# Editing an antibody Fv against human PPT2

The target is human lysosomal thioesterase PPT2: SYKPVIVVHGLFDSSYSFRHLLEYINETHPGTVVTVLDLFDGRESLRPLWEQVQGFREAVVPIMAKAPQGVHLICYSQGGLVCRALLSVMDDHNVDSFISLSSPQMGQYGDTDYLKWLFPTSMRSNLYRICYSPWGQEFSICNYWHDPHHDDLYLNASSFLALINGERDHPNATVWRKNFLRVGHLVLIGGPDDGVITPWQSSFFGFYDANETVLEMEEQLVYLRDSFGLKTLLARGAIVRCPMAGISHTAWHSNRTLYETCIEPWLS

The starting Fv, with heavy (HC) and light (LC) chains each numbered sequentially: VH: QVQLVQSGAEVKKPGSSVKVSCKASGGTFSNYAISWVRQAPGQGLEYLGYIIPEYGTANYNEKFKGRVTITADKSTSTAYMELSSLRSEDTAVYYCARGSKWFDSTPYYMDVWGQGTMVTVSS VL: DVVMTQSPLSLPVTLGQPASISCRSSQSLVHTDGNTYLYWFQQRPGQSPRRLIYKVSNRDSGVPDRFSGSGSGTDFTLKISRVEAEDVGVYYCMQGTYWPPTFGQGTKLEIK

Computed backbone of the complex, before any changes:
């Protein structure tokens, strides 16, 4: 039989959004136990990401305990950051495939409808003034805001992304790296037509330099220093890249071709 | 330096299928997006879809979804486009084109083109 | 799909004179990353298309400086400062901001 699958949703999202993904899994892997975690739905997805990580941790523990052979994670958008933090903080996780579905793994530097709704007069060039304040860091979207033109503020103010990336010194860095490295596979999914994740290459651990030129994963300091294990995972053959054009941000979990190409092979 | 060489012209009957090949030489192939575009006689250009051979990821213009399949063979540096249920309006020159690397900020499109393959659909 | 509309569709020009081709999109081509993915292609008679301009105004390697692109939002222009005999062919704009990529109808440039 197949390993259980745990699904973690994204910003302003809920478990309802994944019904097509559930259908695809049932068709190709019948009998698989799939749990879509119904936590921090809708507006609750704006709570600080460390709060969300704690809540999701409490939810996954009994699922993992019932499946000693391992589980898979499918984590969408903001949910991919929650899941990566989970894998760092849990010394007892048994995750085989961590499937990151269009997640802003290296951060976000793009104007979105959600940002306009939250901060109507802001633009990506000035949002750092809000996000890199203690008040701003109480919002999840600011926890992974990554302004390439204010890197010093990012490194000092980020309460989440700079820490889980090992970009700022902290006492748990070695333990978090060790825990993350216990994952069997890291499956990175995203594409240029996403329309929300900016740069879209953030889903593959790429990001802007100061000139807004996208540097790929292997050019990032966090990779070169192996701060949280990316270089080790790549050398081990554990990183799977699955880029697909033509899929918008809300369609990643409802596209059959994407599922068959990028997700299905990793649901052993 | 990279060159894309396509298979020869084809004449097909309505309802049949055609498979056009696109072989890359003199450069790298697998980590680039390989696109397919067609041009009916005297008409403009129409995008069909792409593949990234390294990852086997392909997607298609919705207009052709269900009829077009794009594949690649990394070992021979060859991409293929297959169009099924052919109609007379599918008569066109079919081009393959190589874009930027998949990871580029503008990964799309089409700085090196093949010579084109004429596909004629007639009864 | 984003509709790309070119004008004129036929452009007879005297050698050495300037030429200008307009391209309009049905919606803004400004991506959330701030870039505008608007391209120009040239197709000489009997040949495959050749990319001339990427991201509105950037010339590809080997493209003469008499070709220039400009525009923003929904309105774009390709200019040839002095038309030469080798410039004869059909010119296409294309947008790459929204899936699927879409082309304008083409502008046939001819020497009078």
């Amino acid at each position: 039989s197949y390993k259980p699958v745990i699904v973690v949703h994204g910003l302003f999202d809920s478990s309802y959004s994944f019904r097509h993904l559930l259908e695809y899994i049932n068709e190709t892997h019948p009998g698989t136990v799939v749990t879509v975690l119904d936590l921090f739905d809708g507006r609750e997805s704006l709570r600080p990401l460390w709060e969300q990580v704690q809540g999701f941790r409490e939810a996954v523990v009994p699922i993992m305990a019932k499946a000693p052979q391992g589980v898979h994670l499918i984590c969408y958008s903001q949910g991919g950051l929650v899941c990566r933090a989970l894998l760092s903080v849990m010394d007892d996780h048994n995750v085989d495939s961590f499937i990151s579905l269009s997640s802003p793994q290296m951060g976000q530097y793009g104007d979105t409808d959600y940002l306009k709704w939250l901060f109507p007069t802001s633009m990506r060039s000035n949002l750092y003034r809000i996000c890199y304040s203690p008040w701003g860091q109480e919002f999840s979207i600011c926890n992974y805001w990554h302004d390439p033109h204010h890197d010093d503020l990012y490194l000092n103010a980020s309460s989440f992304l700079a820490l889980i990336n090992g970009e700022r010194d902290h006492p748990n860095a070695t333990v978090w790296r060790k825990n993350f490295l216990r994952v069997g596979h890291l499956v990175l999914i995203g594409g240029p037509d996403d329309g929300v994740i900016t740069p879209w290459q953030s889903s593959f651990f790429g990001f802007y330099d100061a000139n807004e030129t996208v540097l790929e994963m292997e050019e990032q300091l966090v990779y070169l220093r192996d701060s949280f294990g990316l270089k080790t995972l790549l050398a081990r053959g554990a990183i799977v890249r699955c880029p697909m054009a033509g899929i918008s941000h809300t369609a990643w979990h409802s596209n059959r071709t994407l599922y068959e190409t990028c997700i299905e092979p990793w649901l052993s | 330096q990279v060159q894309l060489v396509q298979s020869g012209a084809e004449v097909k009957k309505p309802g049949s299928s055609v498979k056009v090949s696109c072989k890359a030489s003199g450069g790298t192939f697998s980590n680039y997006a390989i696109s397919w575009v067609r041009q009916a006689p005297g008409q403009g250009l129409e995008y069909l879809g792409y593949i990234i051979p390294e990852y086997g990821t392909a997607n298609y213009n919705e207009k052709f979804k269900g009829r077009v399949t794009i594949t690649a063979d990394k070992s021979t540096s060859t991409a293929y486009m297959e169009l099924s249920s052919l109609r007379s309006e599918d008569t066109a020159v079919y081009y393959c084109a190589r874009g930027s690397k998949w990871f580029d900020s503008t990964p799309y499109y089409m700085d090196v083109w093949g010579q084109g393959t004429m596909v004629t659909v007639s009864s | 799909d984003v509709v790309m509309t070119q004008s004129p569709l036929s452009l007879p020009v005297t050698l050495g004179q300037p030429a200008s081709i307009s391209c309009r999109s049905s919606q803004s081509l400004v991506h959330t990353d701030g870039n505008t993915y608007l391209y120009w292609f040239q197709q000489r008679p009997g040949q495959s298309p050749r990319r001339l301009i990427y991201k509105v105004s950037n010339r590809d390697s080997g493209v003469p400086d008499r070709f220039s692109g400009s525009g923003s939002g929904t309105d774009f222009t390709l200019k040839i400062s002095r038309v030469e005999a080798e410039d004869v062919g059909v010119y296409y704009c294309m947008q790459g901001t929204y899936w699927p990529p879409t082309f304008g109808q083409g502008t046939k440039l001819e020497i009078k």

All structures and outcomes here are computed predictions, not measurements.

## Candidate 1

Problem: HC T57 lies against target C242, P243 and M244 and hydrogen-bonds to the P243 backbone. LC T32 hydrogen-bonds to target T198. Is this binder improved by HC T57V + LC T32S?

Solution: It appears not; predicted binding worsens, so the starting Fv remains the parent sequence. HC V57 touches only target M244, and LC S32 rests on target G195. Valine resembles threonine in shape but has no hydroxyl, so the lost backbone bond is a plausible cause.

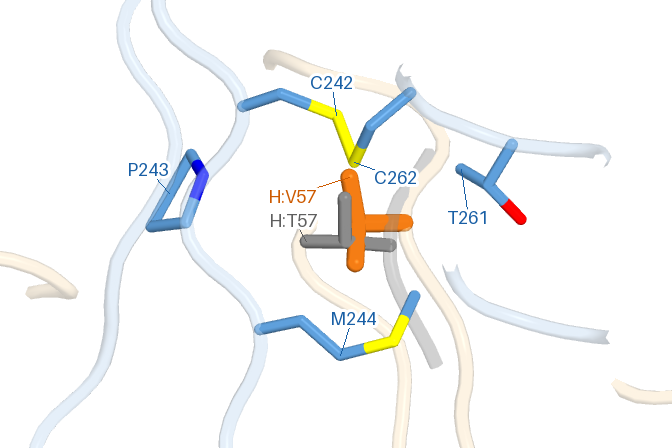
HC T57V beside target C242, P243 and M244, with the old side chain gray, the new one orange and target residues blue. Each close-up shows one of several predicted models, with close polar atoms joined by dashes; the text counts only contacts that most of the models share.

## Candidate 2

Problem: HC T106 has no stable target contact, while LC T32 bonds to target T198. Characterise the binding outcome of HC T106L + LC T32S.

Solution: Predicted binding is about the same, and the parent sequence stays. HC L106 meets target P192, and LC S32 bonds to the target G195 backbone. Losses elsewhere, including the bond from LC D33 to target R124, may offset these gains.

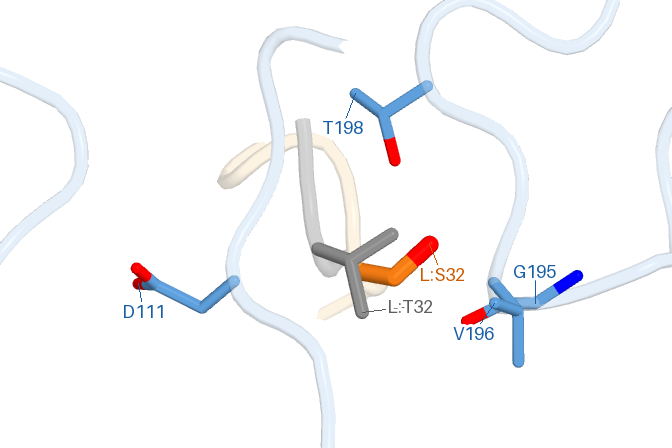
LC T32S near target G195, V196 and T198.

## Candidate 3

Problem: HC F103 sits against target Q201, V214, L215 and E216, and its backbone bonds to Q201. LC T32 bonds to target T198. Would the binder bind better or worse after HC F103L + LC T32S?

Solution: Far worse, by prediction, and neither edit is kept. The complex is too uncertain for new contacts to be read. Since candidate 2 tolerates LC T32S, the likelier cause is that leucine cannot replace the broad aromatic ring.

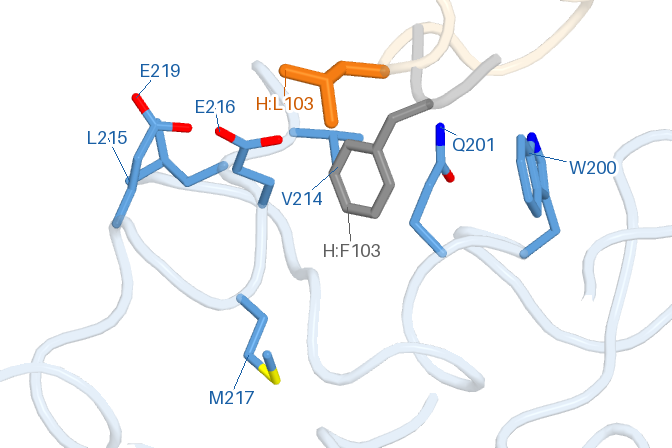
HC F103L with target Q201, V214, L215 and E216.

## Candidate 4

Problem: HC E54 makes no lasting target contact, and LC T32 bonds to target T198. Before I order HC E54D + LC T32S, does the pair hurt binding?

Solution: No, it is predicted to be essentially neutral, and the parent sequence stands. HC D54 also lacks a stable partner, and LC S32 leans on target G195. New bonds to target W200 and P192 form elsewhere, perhaps balancing those lost to T198 and R124.

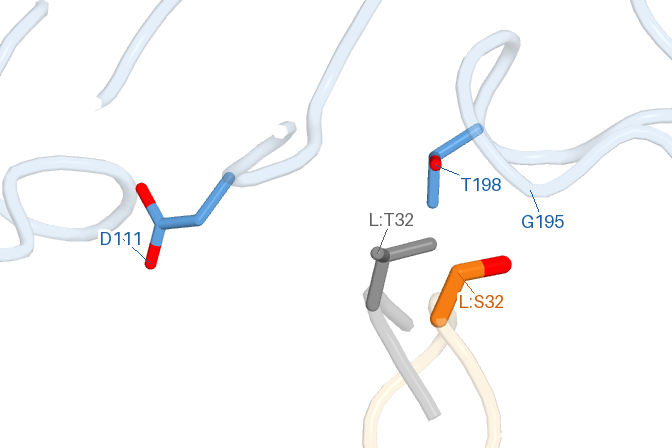
LC T32S near target D111, G195 and T198.

## Candidate 5

Problem: HC A33, in CDR-H1, has no stable contact. In CDR-L1, LC H31 grazes target P192, LC T32 bonds to target T198, and the LC D33 backbone bonds to target R124. Is this binder improved by HC A33Y + LC H31R + LC T32N + LC D33R?

Solution: It appears so, with a large predicted gain, and this becomes the parent sequence. HC Y33 rests on target A245. LC R31 forms a salt bridge with target D193 and bonds to the P192 backbone, while LC N32 bonds to the target G195 backbone. LC R33 touches target T198 and bonds to Y208, despite the nearby positive charge of target R124. Longer side chains may reach the target loops better, but no single edit can take the credit.

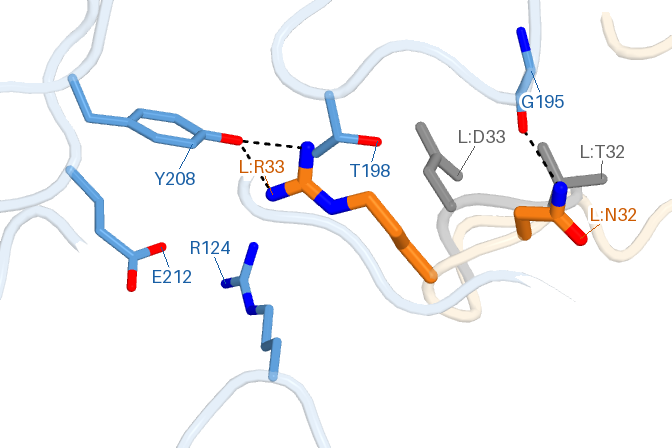
LC D33R + LC T32N near target R124, G195, T198 and Y208, with the old binder laid onto the new pose.

## Candidate 6

Problem: HC Y55 covers target strand residues R241 and P243. LC R33 contacts target T198 and Y208, close to R124. Characterise the binding outcome of HC Y55M + LC R33Y.

Solution: Predicted binding is greatly impaired, and both edits are dropped. HC M55 keeps the same partners, while LC Y33 touches target G110, R124 and T198 and bonds to D111. These contacts do not explain the fall, though losses elsewhere, at target A245, T257 and P192, may contribute.

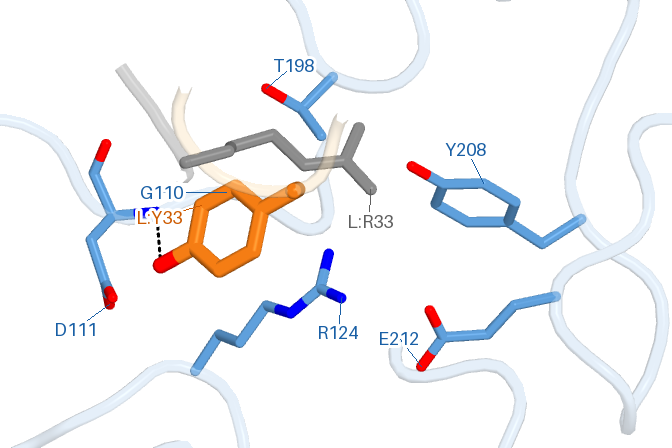
LC R33Y among target G110, D111, R124 and T198.

## Candidate 7

Problem: HC Y50 and HC P107 touch target A245, the tyrosine also bonding to its backbone. LC N32 bonds to target G195, and LC R33 contacts target T198 and Y208. Would binding be better or worse after HC Y50I + HC P107A + LC N32Y + LC R33T?

Solution: Slightly better, as modelled, and all four edits enter the parent sequence. HC I50 still touches target A245, which HC A107 only brushes. LC Y32 lies across target G195 and T198 and bonds to the I197 backbone, while LC T33 skims target T198 and Y208. The added ring or the removal of positive charge near target R124 may help, but neither is isolated.

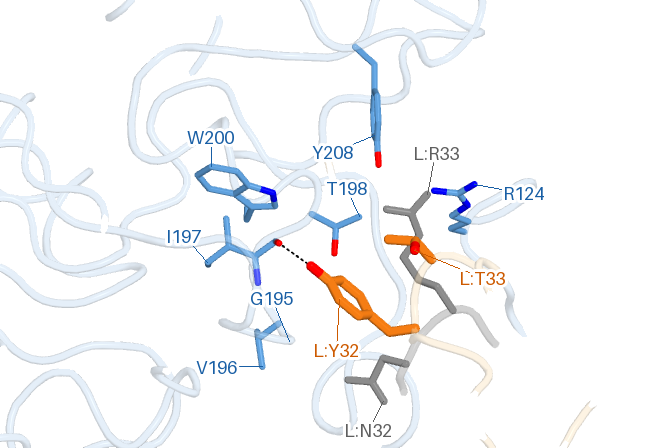
LC R33T + LC N32Y near target R124, G195, I197 and T198.

## Candidate 8

Problem: HC D104, in CDR-H3, only grazes target W200 and Q201. Before HC D104W goes on the order sheet, does it hurt binding?

Solution: Yes, predicted binding suffers, and the edit is discarded. HC W104 scarcely reaches target V214, E216 and E219, and HC W102 loses target R241. The bulky ring may disturb the loop without finding a good seat itself.

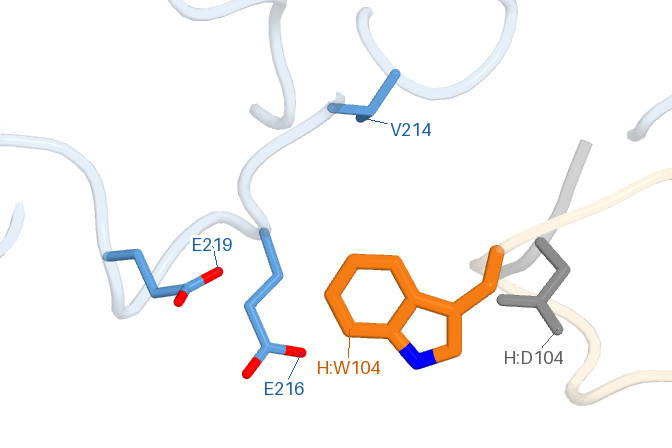
HC D104W near target V214, E216 and E219.

## Candidate 9

Problem: HC N31, in CDR-H1, has no consistent target partner. Is this binder improved by HC N31T?

Solution: It appears not; predicted binding hardly changes, and the parent sequence stays. Threonine makes no stable contact either, which probably explains the indifference.

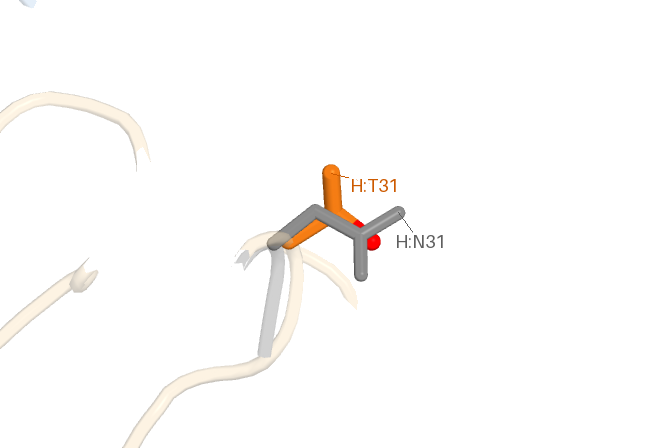
HC N31T, with no target residue close enough to draw.

## Candidate 10

Problem: Neither HC N31 nor LC Y98, in CDR-L3, holds a target contact. Characterise the binding outcome of HC N31T + LC Y98R.

Solution: Computed binding is essentially unchanged, and the pair is not adopted. Neither new residue engages the target, so the added charge apparently finds no partner.

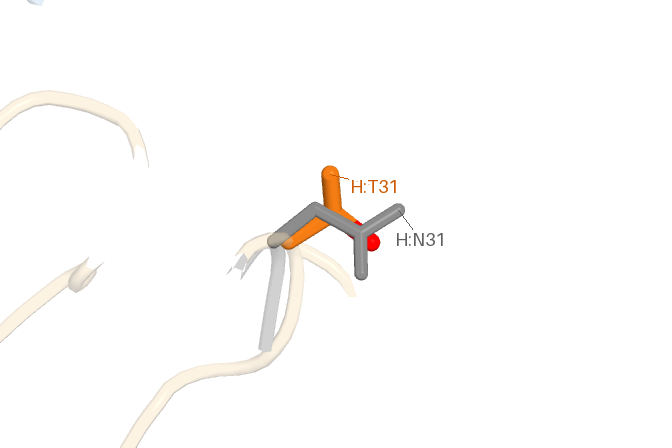
HC N31T, with no target residue within drawing range.

## Candidate 11

Problem: LC T33 skims target T198 and Y208, while HC N31 and LC Y98 lack stable contacts. Would binding be better or worse after HC N31T + LC T33E + LC Y98R?

Solution: Slightly better, by prediction, making this the parent sequence. LC E33 lightly touches target R124, T198 and Y208. The other two edits still make no stable contact and are neutral in candidate 10, which points to LC T33E. Attraction to target R124 is a plausible reason, although no salt bridge forms there and LC R31 loses its own with target D193.

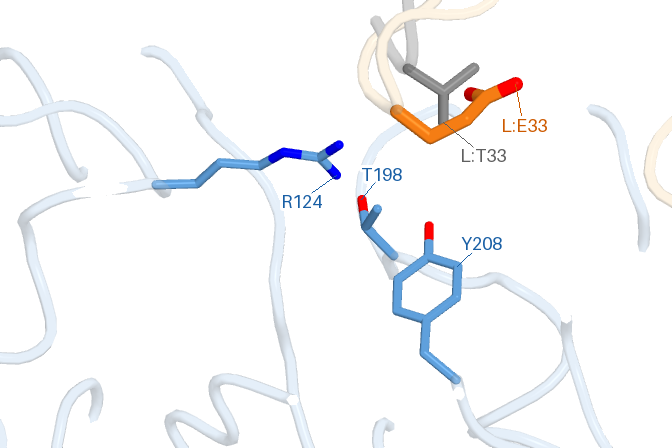
LC T33E near target R124, T198 and Y208.

## Candidate 12

Problem: HC Y55 and HC W102 both press on target R241 and P243, and the tryptophan also meets target helix residues W200 and F204. Before I order HC Y55M + HC W102M, does the pair hurt binding?

Solution: Yes, modelled binding suffers, and the parent sequence is retained. HC M55 touches only target C242, and HC M102 only target P243. HC F103 picks up target W200, F204 and R241, apparently without making up the loss. Flexible methionines probably cover this surface less well than flat rings, though the two edits cannot be separated.

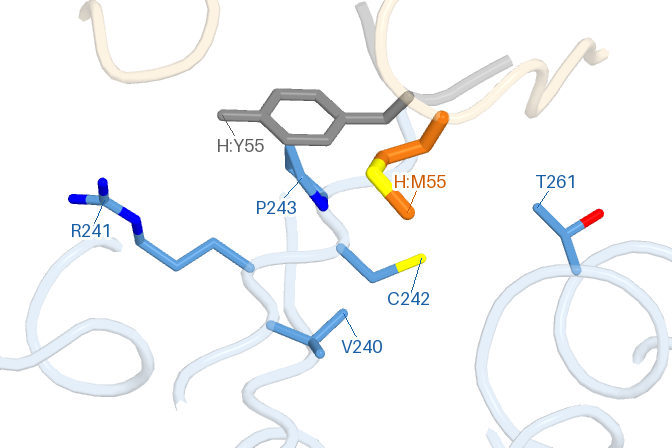
HC Y55M beside target R241, C242 and P243.

## Candidate 13

Problem: HC A107 brushes target P192 and A245. Is this binder improved by HC A107P, which restores the starting residue?

Solution: It appears not; predicted binding is similar, so alanine stays. The proline has no stable contact, while HC S105 gains a bond to target Q201. This suggests that HC P107A contributes little in candidate 7.

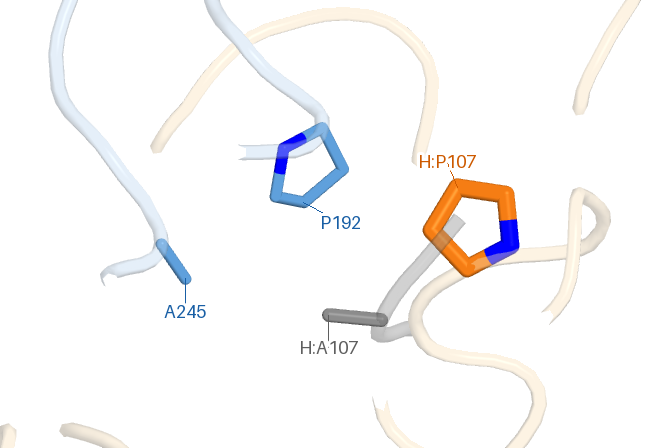
HC A107P near target P192 and A245.

## Candidate 14

Problem: HC I52 rests on target P243 and LC Y32 on target G195, while HC S105 grazes target P192, W200 and Q201. Characterise the binding outcome of HC I52W + HC S105R + LC Y32W.

Solution: Predicted binding is severely impaired, and none of the edits is kept. HC W52 meets target W200 and P243, and HC R105 bonds to target Y208 and the E212 backbone. LC W32 touches target D193 and G195 and bonds to T198. However, HC N59 loses target M244 and G246, and HC T57 loses target T261, so the combined bulk may unseat CDR-H2.

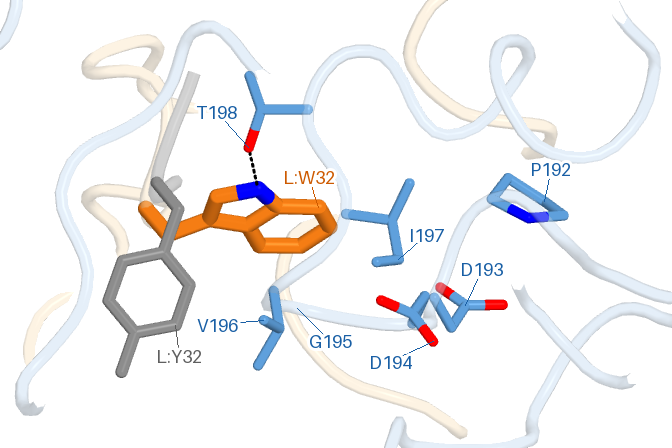
LC Y32W near target D193, G195 and T198.

## What the predictions favor

The best design is candidate 11, predicted to bind far better than the start: VH: QVQLVQSGAEVKKPGSSVKVSCKASGGTFSTYYISWVRQAPGQGLEYLGIIIPEYGTANYNEKFKGRVTITADKSTSTAYMELSSLRSEDTAVYYCARGSKWFDSTAYYMDVWGQGTMVTVSS VL: DVVMTQSPLSLPVTLGQPASISCRSSQSLVRYEGNTYLYWFQQRPGQSPRRLIYKVSNRDSGVPDRFSGSGSGTDFTLKISRVEAEDVGVYYCMQGTRWPPTFGQGTKLEIK

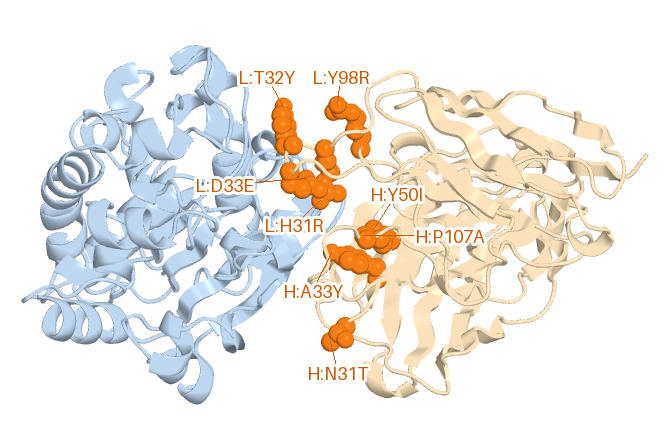
The final complex, with the target pale blue, the binder pale orange and side chains that differ from the start as orange spheres.

The modelled interface centres on aromatic rings: HC W102 against target W200, F204, R241 and P243, HC F103 at target Q201 and E216, and HC Y55 on target R241 and P243. Small polar side chains at HC T57 and HC N59 bond to the target backbone at P243, A245 and G246, with HC Y33, HC I50, HC I52 and LC W99 lining that stretch. HC Y108, LC R31 and LC Y32 hold the target loop at D193, P192 and G195. An acidic residue seems slightly favored at LC 33, near target R124.

The predictions disfavor designs that remove the HC T57 hydroxyl, trade the central rings for leucine or methionine, place tryptophan at HC 104, or enlarge HC 52, HC 105 and LC 32 together. Extra contacts alone do not ensure better predicted binding, especially when existing ones are lost.